User: The surface to be covered on this target is chemically mixed: greasy strand residues lie beside polar ones, with positively charged side chains close by. A binder has to bury the first without stranding the others. The target is a DUF4440 domain-containing protein from a Blastocatellia bacterium, and the binder is an 82-residue, three-helix minibinder.
Target sequence: MKSIFAAAALITVLSLCNLTDKLKPSANSNDRQTTTAEKENSEADREAVKNELMKLEKELTDASFAGDISVLARSIADDYVGTGADGSTQTKNQLLASTKPDKVTKSWTITDAQLVSLSKDSAVLTYVQTQLLRNGRTFRARITDTFVKRDGHWLIQAEQQTIMK
Starting binder, the first baseline: GEEEGLSEEARATRRRKRRNLMKIYDRIEAEYRAIRDGGASDEKKEDAKALYDLAKRVVDEFDKTGNYNFTQLMPNIAAVLE

Structure prediction before any mutation:
């Protein structure tokens, strides 16, 4: 068995967490204390971060096709790992060294963007990228990016691609 | 290249990746030759050559380093999967 990670986290046994519910404060009591304004502010904050990360992703995709190494270098984390559709991985330095101006992609678009998770310093964003090539062919991939915030700046720490038909 | 010093497992992985890359390359090369040698417009021939030139560069870069840009390879992978 060589899963990259043995999933065992320890969790000792969450089952104990339910034995004390006879005087229950329901898990929902916190919801009753949340105001509508606080919910709307939290959702607006999340949407603002999603929009910020999508803008960064667009800038990085444009830079990649243009071969603009300086833009990539300042927005990709030094501990980055990219995983291609064939299961191969690459580091930041490998990505930068292999990036050249692309002359075959005519245009690209992003659809179905979802901010999967968000914390103070990390985020996971997924979307579908569609590329139109010079020969009229189109290709689609589901891309999932992991972002980290360091020194006030969002950086891509990981990217995974899955080809769609 | 940088194949020296790799374990046998790493060499086997690199050979498998190269075989997959060459399937893509062979399809693109065959398409390019058919368009180049047929009656297609100059623009269509240029478009096919651009894809062929990319495929060549990706194989050459892989042979030197064992790597290539995954975003720029995505169309090449999809061509094999069709």
């Amino acid at each position: 068995m060589k899963s990259i990670f043995a999933a065992a986290a320890l969790i000792t046994v969450l089952s104990l967490c339910n034995l004390t519910d006879k005087l229950k404060p329901s898990a929902n009591s916190n919801d009753r204390q949340t105001t509508t304004a606080e919910k709307e502010n939290s959702e607006a904050d999340r949407e603002a971060v999603k929009n910020e990360l999508m803008k960064l992703e667009k800038e990085l995709t444009d830079a990649s096709f243009a071969g603009d190494i300086s833009v990539l270098a300042r927005s990709i984390a030094d501990d980055y790992v990219g995983t291609g559709a064939d299961g191969s991985t690459q580091t930041k330095n490998q990505l930068l060294a292999s990036t050249k101006p692309d002359k075959v992609t005519k245009s690209w678009t992003i659809t179905d963007a979802q901010l999967v998770s968000l914390s103070k310093d990390s985020a996971v964003l997924t979307y579908v990228q569609t590329q139109l090539l010079r020969n009229g062919r189109t290709f689609r991939a589901r891309i999932t990016d992991t972002f980290v915030k360091r020194d006030g700046h969002w950086l891509i720490q990981a990217e995974q691609q899955t080809i769609m038909k | 290249g940088e194949e020296e010093g790799l374990s046998e497992e790493a060499r086997a992985t690199r050979r498998r990746k190269r075989r997959n890359l060459m399937k893509i390359y062979d399809r693109i090369e065959a398409e390019y030759r058919a368009i180049r040698d047929g009656g297609a417009s100059d623009e269509k021939k240029e478009d096919a050559k651009a894809l062929y030139d990319l495929a060549k560069r990706v194989v050459d870069e892989f042979d030197k380093t064992g790597n290539y840009n995954f975003t720029q390879l995505m169309p090449n992978i999809a061509a094999v999967l069709e």
How far can the outcomes be trusted?

Model: Structures and outcomes alike are computational estimates, drawn from predicted interfaces; nothing here has been measured. In the starting model, helix 3 and the loop before it cover the strands, while acidic residues on helices 1 and 2 face target arginines.

User: The first candidate carries D47->E on helix 2, Y68->V in the loop, and F70->S and A78->L on helix 3. How does it do?

Model: It scores below the baseline. D47 pairs with target R134, and E47 touches it without the salt bridge. Y68 loses its hydrogen bonds to target D86 and Q90, and S70 gives up most of F70's packing along target T83 to Q90. L78 moves from target F139 to I163. The likely cause is lost polar and aromatic contact, but the pose also shifts, so no single mutation can be blamed.

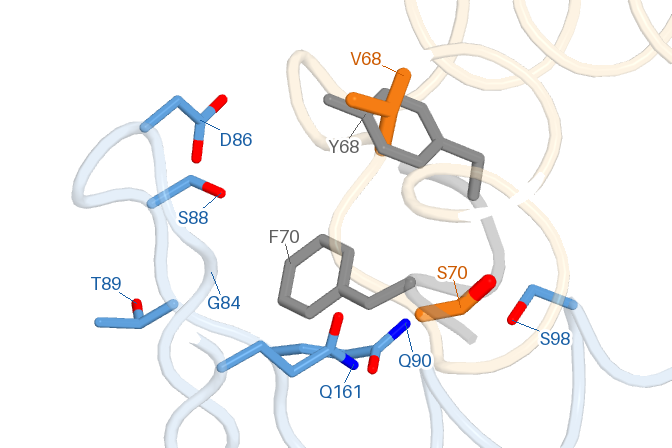
Close-up of binder mutations F70->S and Y68->V near target D86, S88 and Q90, with old side chains gray, new ones orange and target residues blue. Dashes in these pictures mark polar contacts in a single prediction; the discussion ignores those that don't recur across predictions.

User: From the same baseline, what about E31->G on helix 1 with Q72->Y on helix 3?

Model: This pair is strongly disfavored by the calculation. E31 forms a salt bridge with target R137, which glycine cannot make, and the side chain of Q72 hydrogen-bonds to the backbone of target K100. The model finds no reliable placement for the new binder, so its contacts can't be read, nor the blame divided.

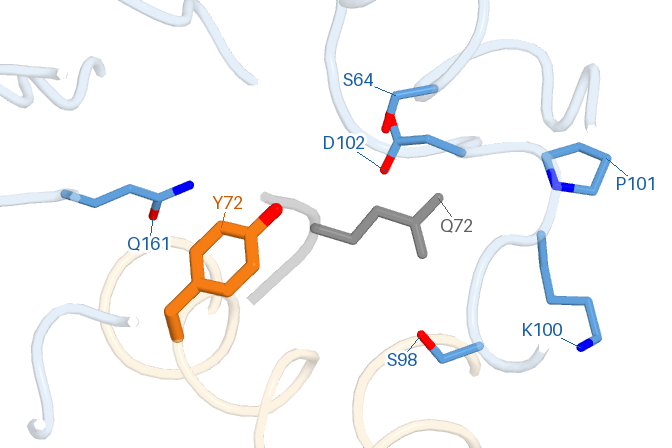
Close-up of binder Q72->Y, laid onto the earlier pose, near target K100, P101 and D102.

User: Next, E61->A on helix 2, N67->K in the loop, and F70->M and P75->A on helix 3?

Model: The candidate falls far behind in the prediction, again without a trustworthy pose. Before the change, N67 packs against target Q94, F70 covers target T83 to Q90, and P75 rests on target L133 and F139; E61 has only slight contact. Trimming P75 and replacing an aromatic ring may both weaken the packing, but the mutations came together.

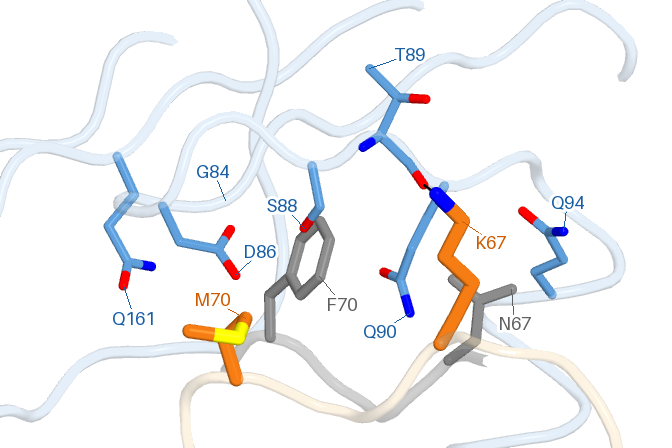
Close-up of binder mutations F70->M and N67->K near target S88, Q90 and Q94.

User: And R33->K on helix 1, L54->Q on helix 2, with F70->H and T71->R on helix 3?

Model: This one comes out ahead, and all four mutations enter the baseline. Q54 keeps L54's packing on target V104 and adds hydrogen bonds to D102 and the backbone of K103. H70 still packs on target G84, T89 and Q90, and now hydrogen-bonds to S88. R71 swaps T71's contacts with target F65 and Q161 for salt bridges to E57 and E159. Position 33 touches nothing. The added polar and charged pairing plausibly helps, though the shares are unknown.

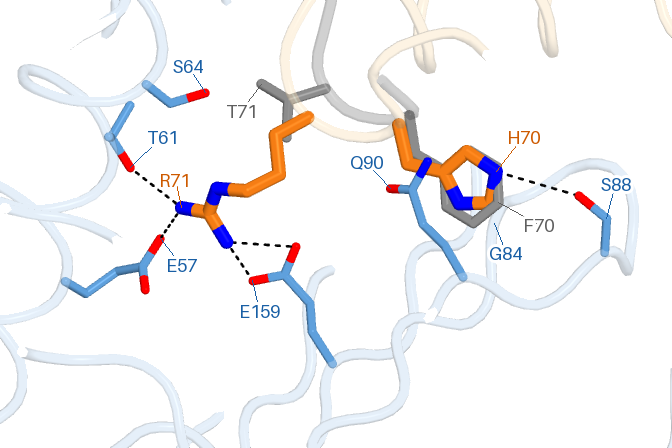
Close-up of binder mutations F70->H and T71->R near target E57, S88, Q90 and E159.

User: On that baseline, try R27->Q on helix 1, E46->Q and L51->Y on helix 2, and R71->I on helix 3.

Model: The prediction places it below the baseline. I71 cannot carry R71's charge, so the salt bridges to target E57 and E159 go, leaving packing on S64. Y51 still packs on target V104 and N135, exchanging R134 for L133. Positions 27 and 46 contribute little before or after. The lost charge pairing is a reasonable suspect, not an isolated one.

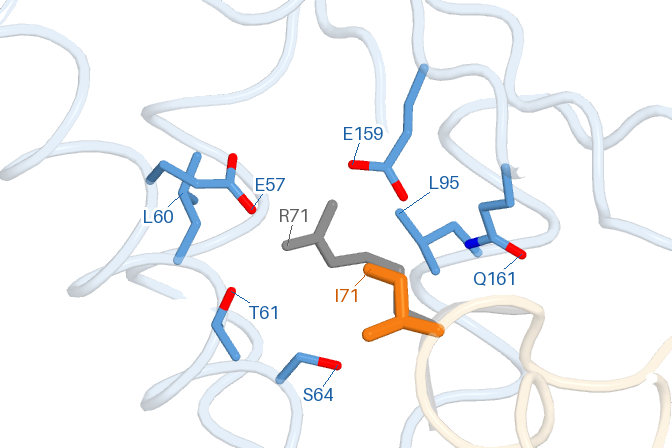
Close-up of binder R71->I near target E57, S64, L95 and E159.

User: What does D47->F on helix 2 do alone?

Model: It is disfavored by the calculation. F47 gains packing on target V104, L133 and N135 and still touches R134, but the salt bridge to R134 is gone. Since this is a single mutation, the result suggests that the acid's charge is worth more here than extra greasy contact.

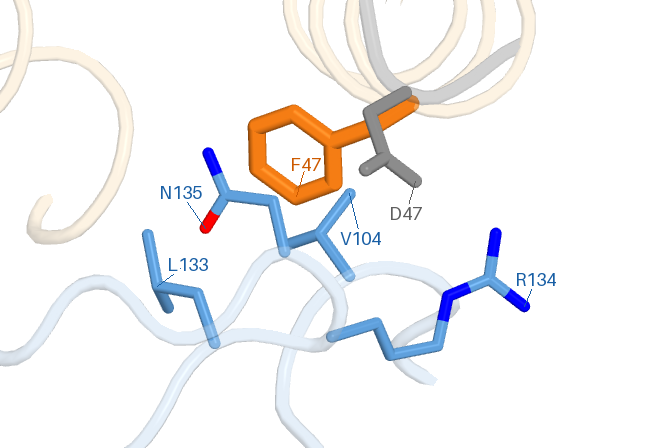
Close-up of binder D47->F near target V104, L133, R134 and N135, with the old binder laid onto the new pose.

User: And N69->S, in the loop leading into helix 3?

Model: S69 scores above the baseline and is carried forward. N69 packs on target S98 and hydrogen-bonds to T99; serine keeps only the packing. The contacts therefore don't explain the gain. A smaller polar side chain may simply fit better.

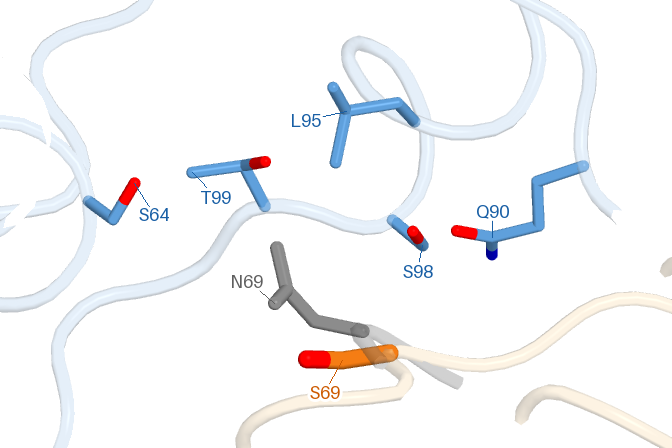
Close-up of binder N69->S near target L95, S98 and T99.

User: With S69 in the baseline, how about Y68->S in the loop and E82->D at the C-terminal end?

Model: The calculation sees practically no difference, so the baseline stays. S68 loses Y68's side-chain contacts with target D86 and S88 but keeps the backbone hydrogen bond to Q90. D82 comes only marginally near target R137. That retained backbone bond may be why the loop tolerates the smaller residue.

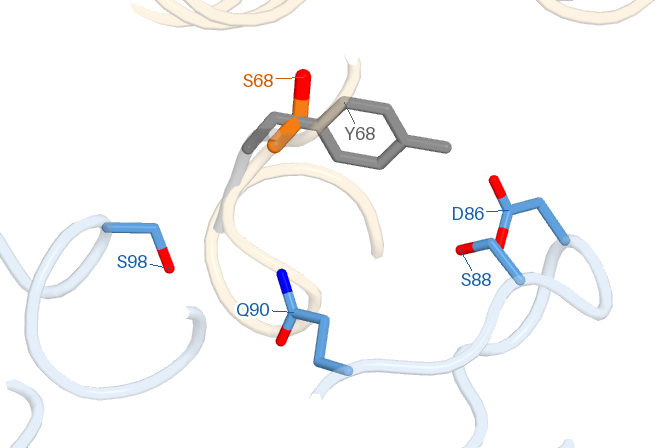
Close-up of binder Y68->S near target D86, S88 and Q90.

User: Then D47->S and L51->V on helix 2, S69->T in the loop, and A79->L on helix 3?

Model: It lands far below the baseline. S47 still touches target R134 but, being uncharged, cannot form the salt bridge. V51 keeps L51's packing on target V104 and N135, T69 adds contact with T99, and L79 packs on R137. Losing the acid is the clearest deficit, although four mutations share the result.

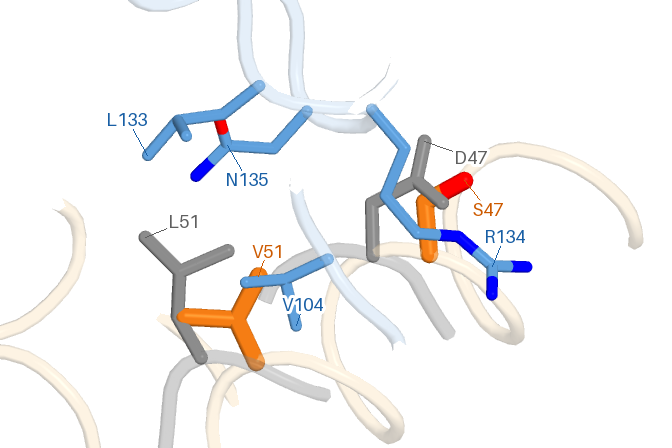
Close-up of binder mutations D47->S and L51->V near target V104, L133, R134 and N135.

User: What of K44->E on helix 2 and N76->L on helix 3?

Model: The pair comes out ahead in the prediction, and both mutations join the baseline. Neither position has steady contact with the target before or after, and Q54 even loses its hydrogen bonds to target D102 and K103. The interface offers no explanation; an effect within the binder itself is possible but unproven.

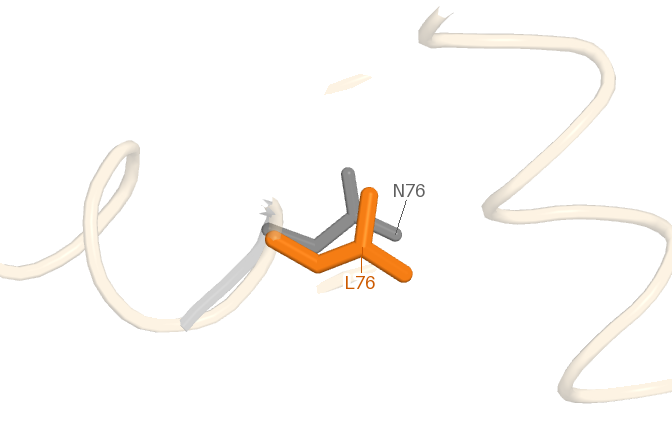
Close-up of binder N76->L, with no target residue close enough to be drawn.

User: From there, E61->V on helix 2, with H70->Y, R71->K and L73->F on helix 3?

Model: The set drops far below the baseline. Y70 keeps much of H70's contact with target T83, G84, S88 and Q90. K71 leaves target S64 and F65, where R71 now sits, for salt bridges to E57 and E159. F73 loses L73's packing on target D86, and V61 still packs on S98. Bulkier rings may fit poorly, but the contacts don't single out a culprit.

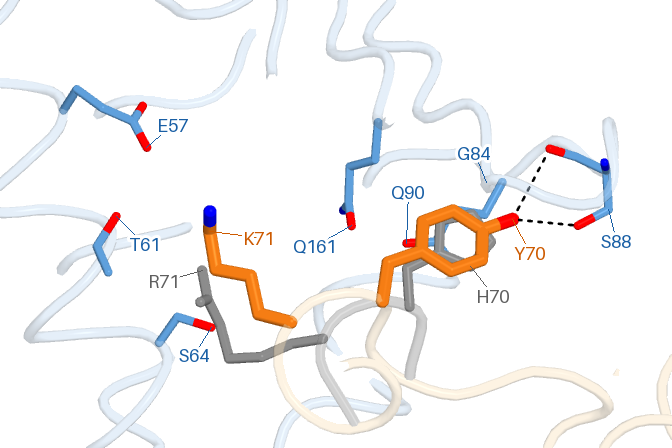
Close-up of binder mutations H70->Y and R71->K near target E57, S64, S88 and Q90.

User: Does A78->Q on helix 3 fare differently by itself?

Model: It scores below the baseline. A78 packs on target F139; Q78 trades that for L133 and a hydrogen bond to R137. Q54 also regains its hydrogen bonds, yet the total is still worse. A longer, polar side chain probably suits this greasy spot less well than compact alanine.

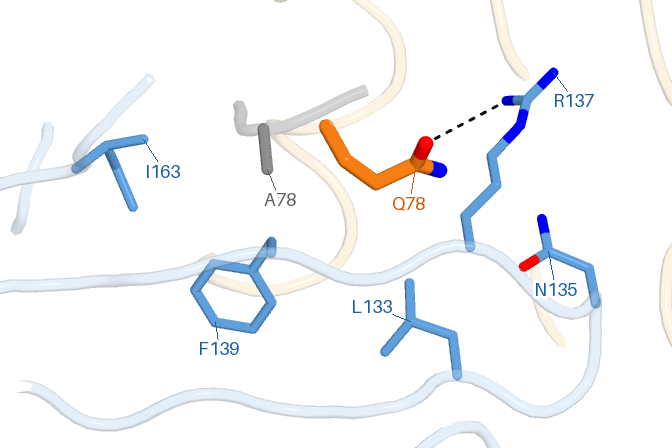
Close-up of binder A78->Q near target L133, R137 and F139.

User: And H70->F alone, on helix 3?

Model: The prediction puts it behind. F70 still packs on target T83, G84, S88 and Q90, but its side chain cannot make H70's hydrogen bonds to S88 and the backbone of G84. As only this residue changes, polarity appears to matter here beyond packing.

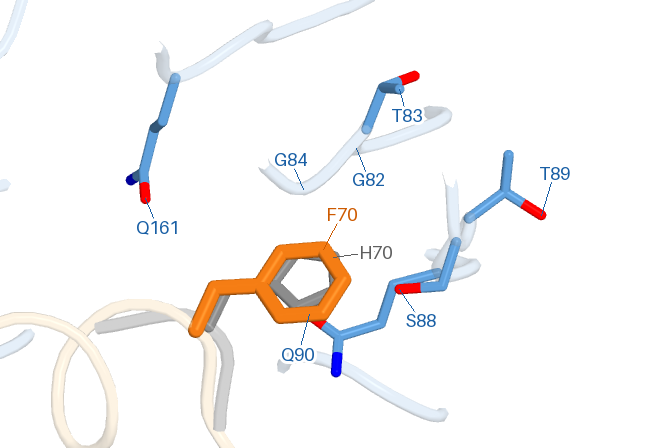
Close-up of binder H70->F near target T83, G84, S88 and Q90.

User: What about S69->V in the loop?

Model: This single mutation is heavily disfavored by the calculation. V69 packs on more of the target, reaching L95 and T99 as well as S98, so lost contact is not the reason. Valine is bulkier and nonpolar, which may suit this polar loop site poorly.

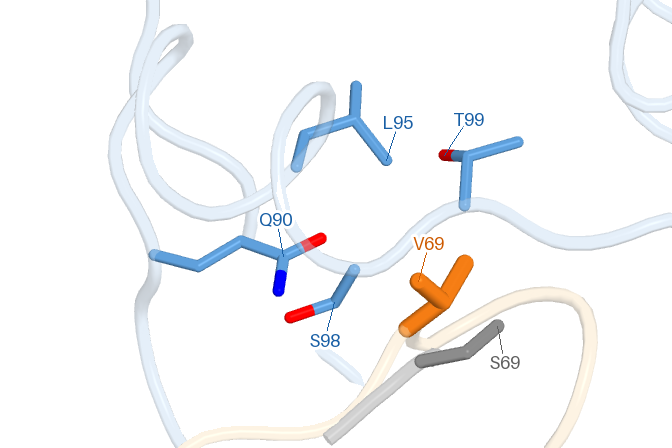
Close-up of binder S69->V near target L95, S98 and T99.

User: Now Q54->Y on helix 2 with R71->V on helix 3?

Model: The double mutant trails the baseline by a wide margin. Y54 gains contacts with target D102, K103 and V104. V71 keeps packing on target F65 but loses R71's hydrogen bond to S64, having no polar group to offer it. That loss may contribute, though the two mutations are not separated.

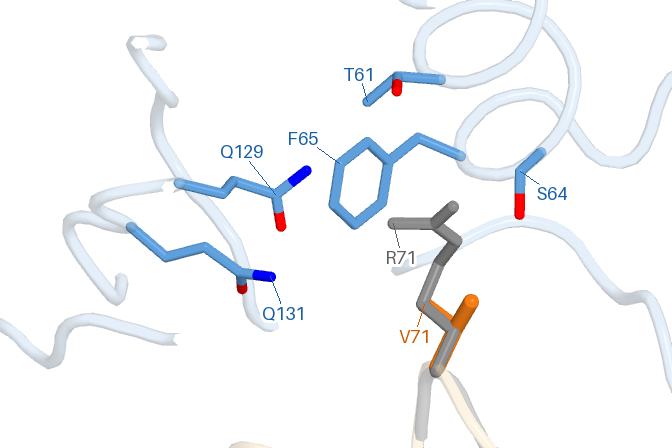
Close-up of binder R71->V near target S64 and F65.

User: And E31->Q alone, on helix 1?

Model: It scores level with the baseline, which is kept. Neutral Q31 loses the salt bridge to target R137 and finds no steady replacement. In this setting, that charge pair seems to add little to the predicted binding.

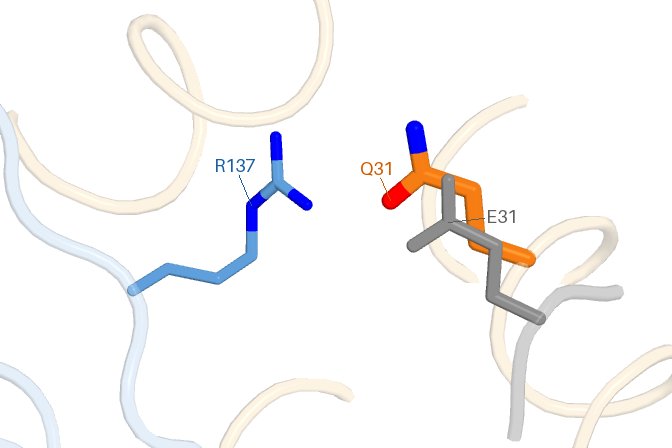
Close-up of binder E31->Q near target R137.

User: How do H70->Q and A78->E, both on helix 3, do together?

Model: They rank below the baseline. Q70 still hydrogen-bonds to target S88 and packs on G84 and Q90, but loses contact with T83 and T89. E78 still packs on F139, though a charged side chain is an awkward match for that greasy surface. Either mutation could be responsible.

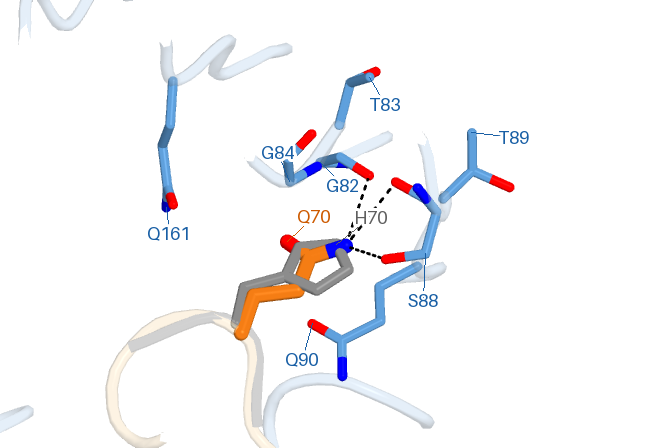
Close-up of binder H70->Q near target G82, G84, S88 and Q90.

User: Consider Y25->R on helix 1, A50->E and E61->D on helix 2, and H70->S on helix 3.

Model: The score is essentially unchanged, so the baseline stands. S70 gives up H70's contacts for one hydrogen bond to target Q161, and D61 loses E61's packing on S98. E50 adds contact with target K103 while keeping R134. Its negative charge near those positive residues may offset the losses; R25 touches nothing.

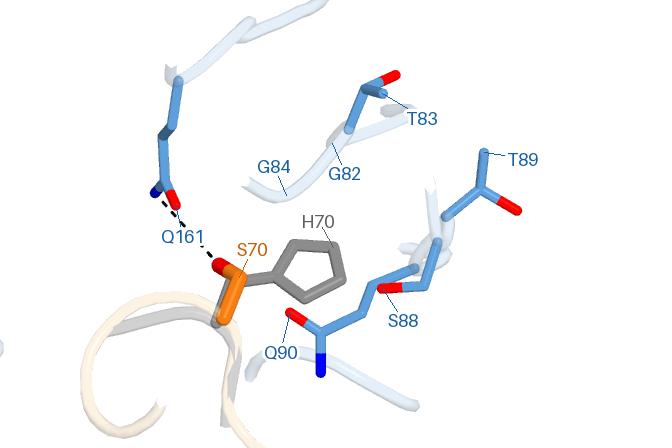
Close-up of binder H70->S near target S88, Q90 and Q161.

User: Which design is best overall, and what does this target want from a binder?

Model: The best is the baseline carrying R33->K, K44->E, L54->Q, N69->S, F70->H, T71->R and N76->L, predicted to be far better than the start.
Best design: GEEEGLSEEARATRRRKRRNLMKIYDRIEAEYKAIRDGGASDEEKEDAKALYDQAKRVVDEFDKTGNYSHRQLMPLIAAVLE

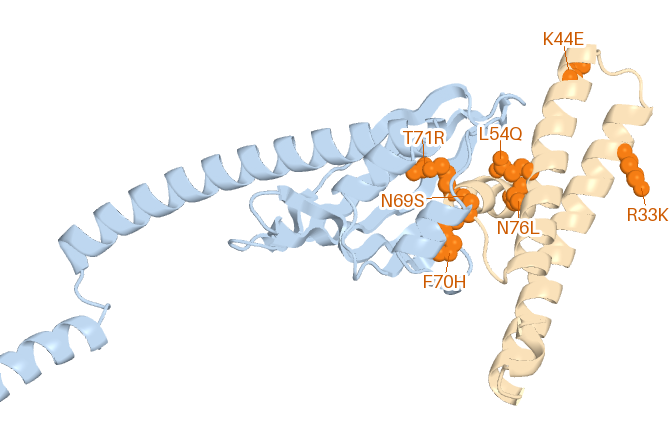
The whole complex, target pale blue and binder pale orange, with side chains that differ from the start shown as orange spheres.

User: And the lessons, position by position?

Model: The predictions favor an acid at 47, facing target R134: phenylalanine alone is worse, and the sets with glutamate or serine also lose. At 69 they favor small, polar serine over asparagine, and clearly over valine. At 70, histidine both packs and hydrogen-bonds around target S88; phenylalanine alone is worse, while serine is tolerated in a mixed set. Arginine at 71 looks useful beside target S64 and F65, but its replacements were never tested alone.

Against target L133, F139 and I163, the model uses M74, P75, A78 and L81. Position 78 is best kept small and nonpolar: glutamine alone loses, as do the sets with leucine or glutamate. Tyrosine at 68 and the E31 salt bridge look less critical, since sets or single mutations removing them can score level. What to avoid, then, is trading the charge at 47 for grease, putting bulk at 69 or 78, and assuming that more contacts mean a better predicted binder.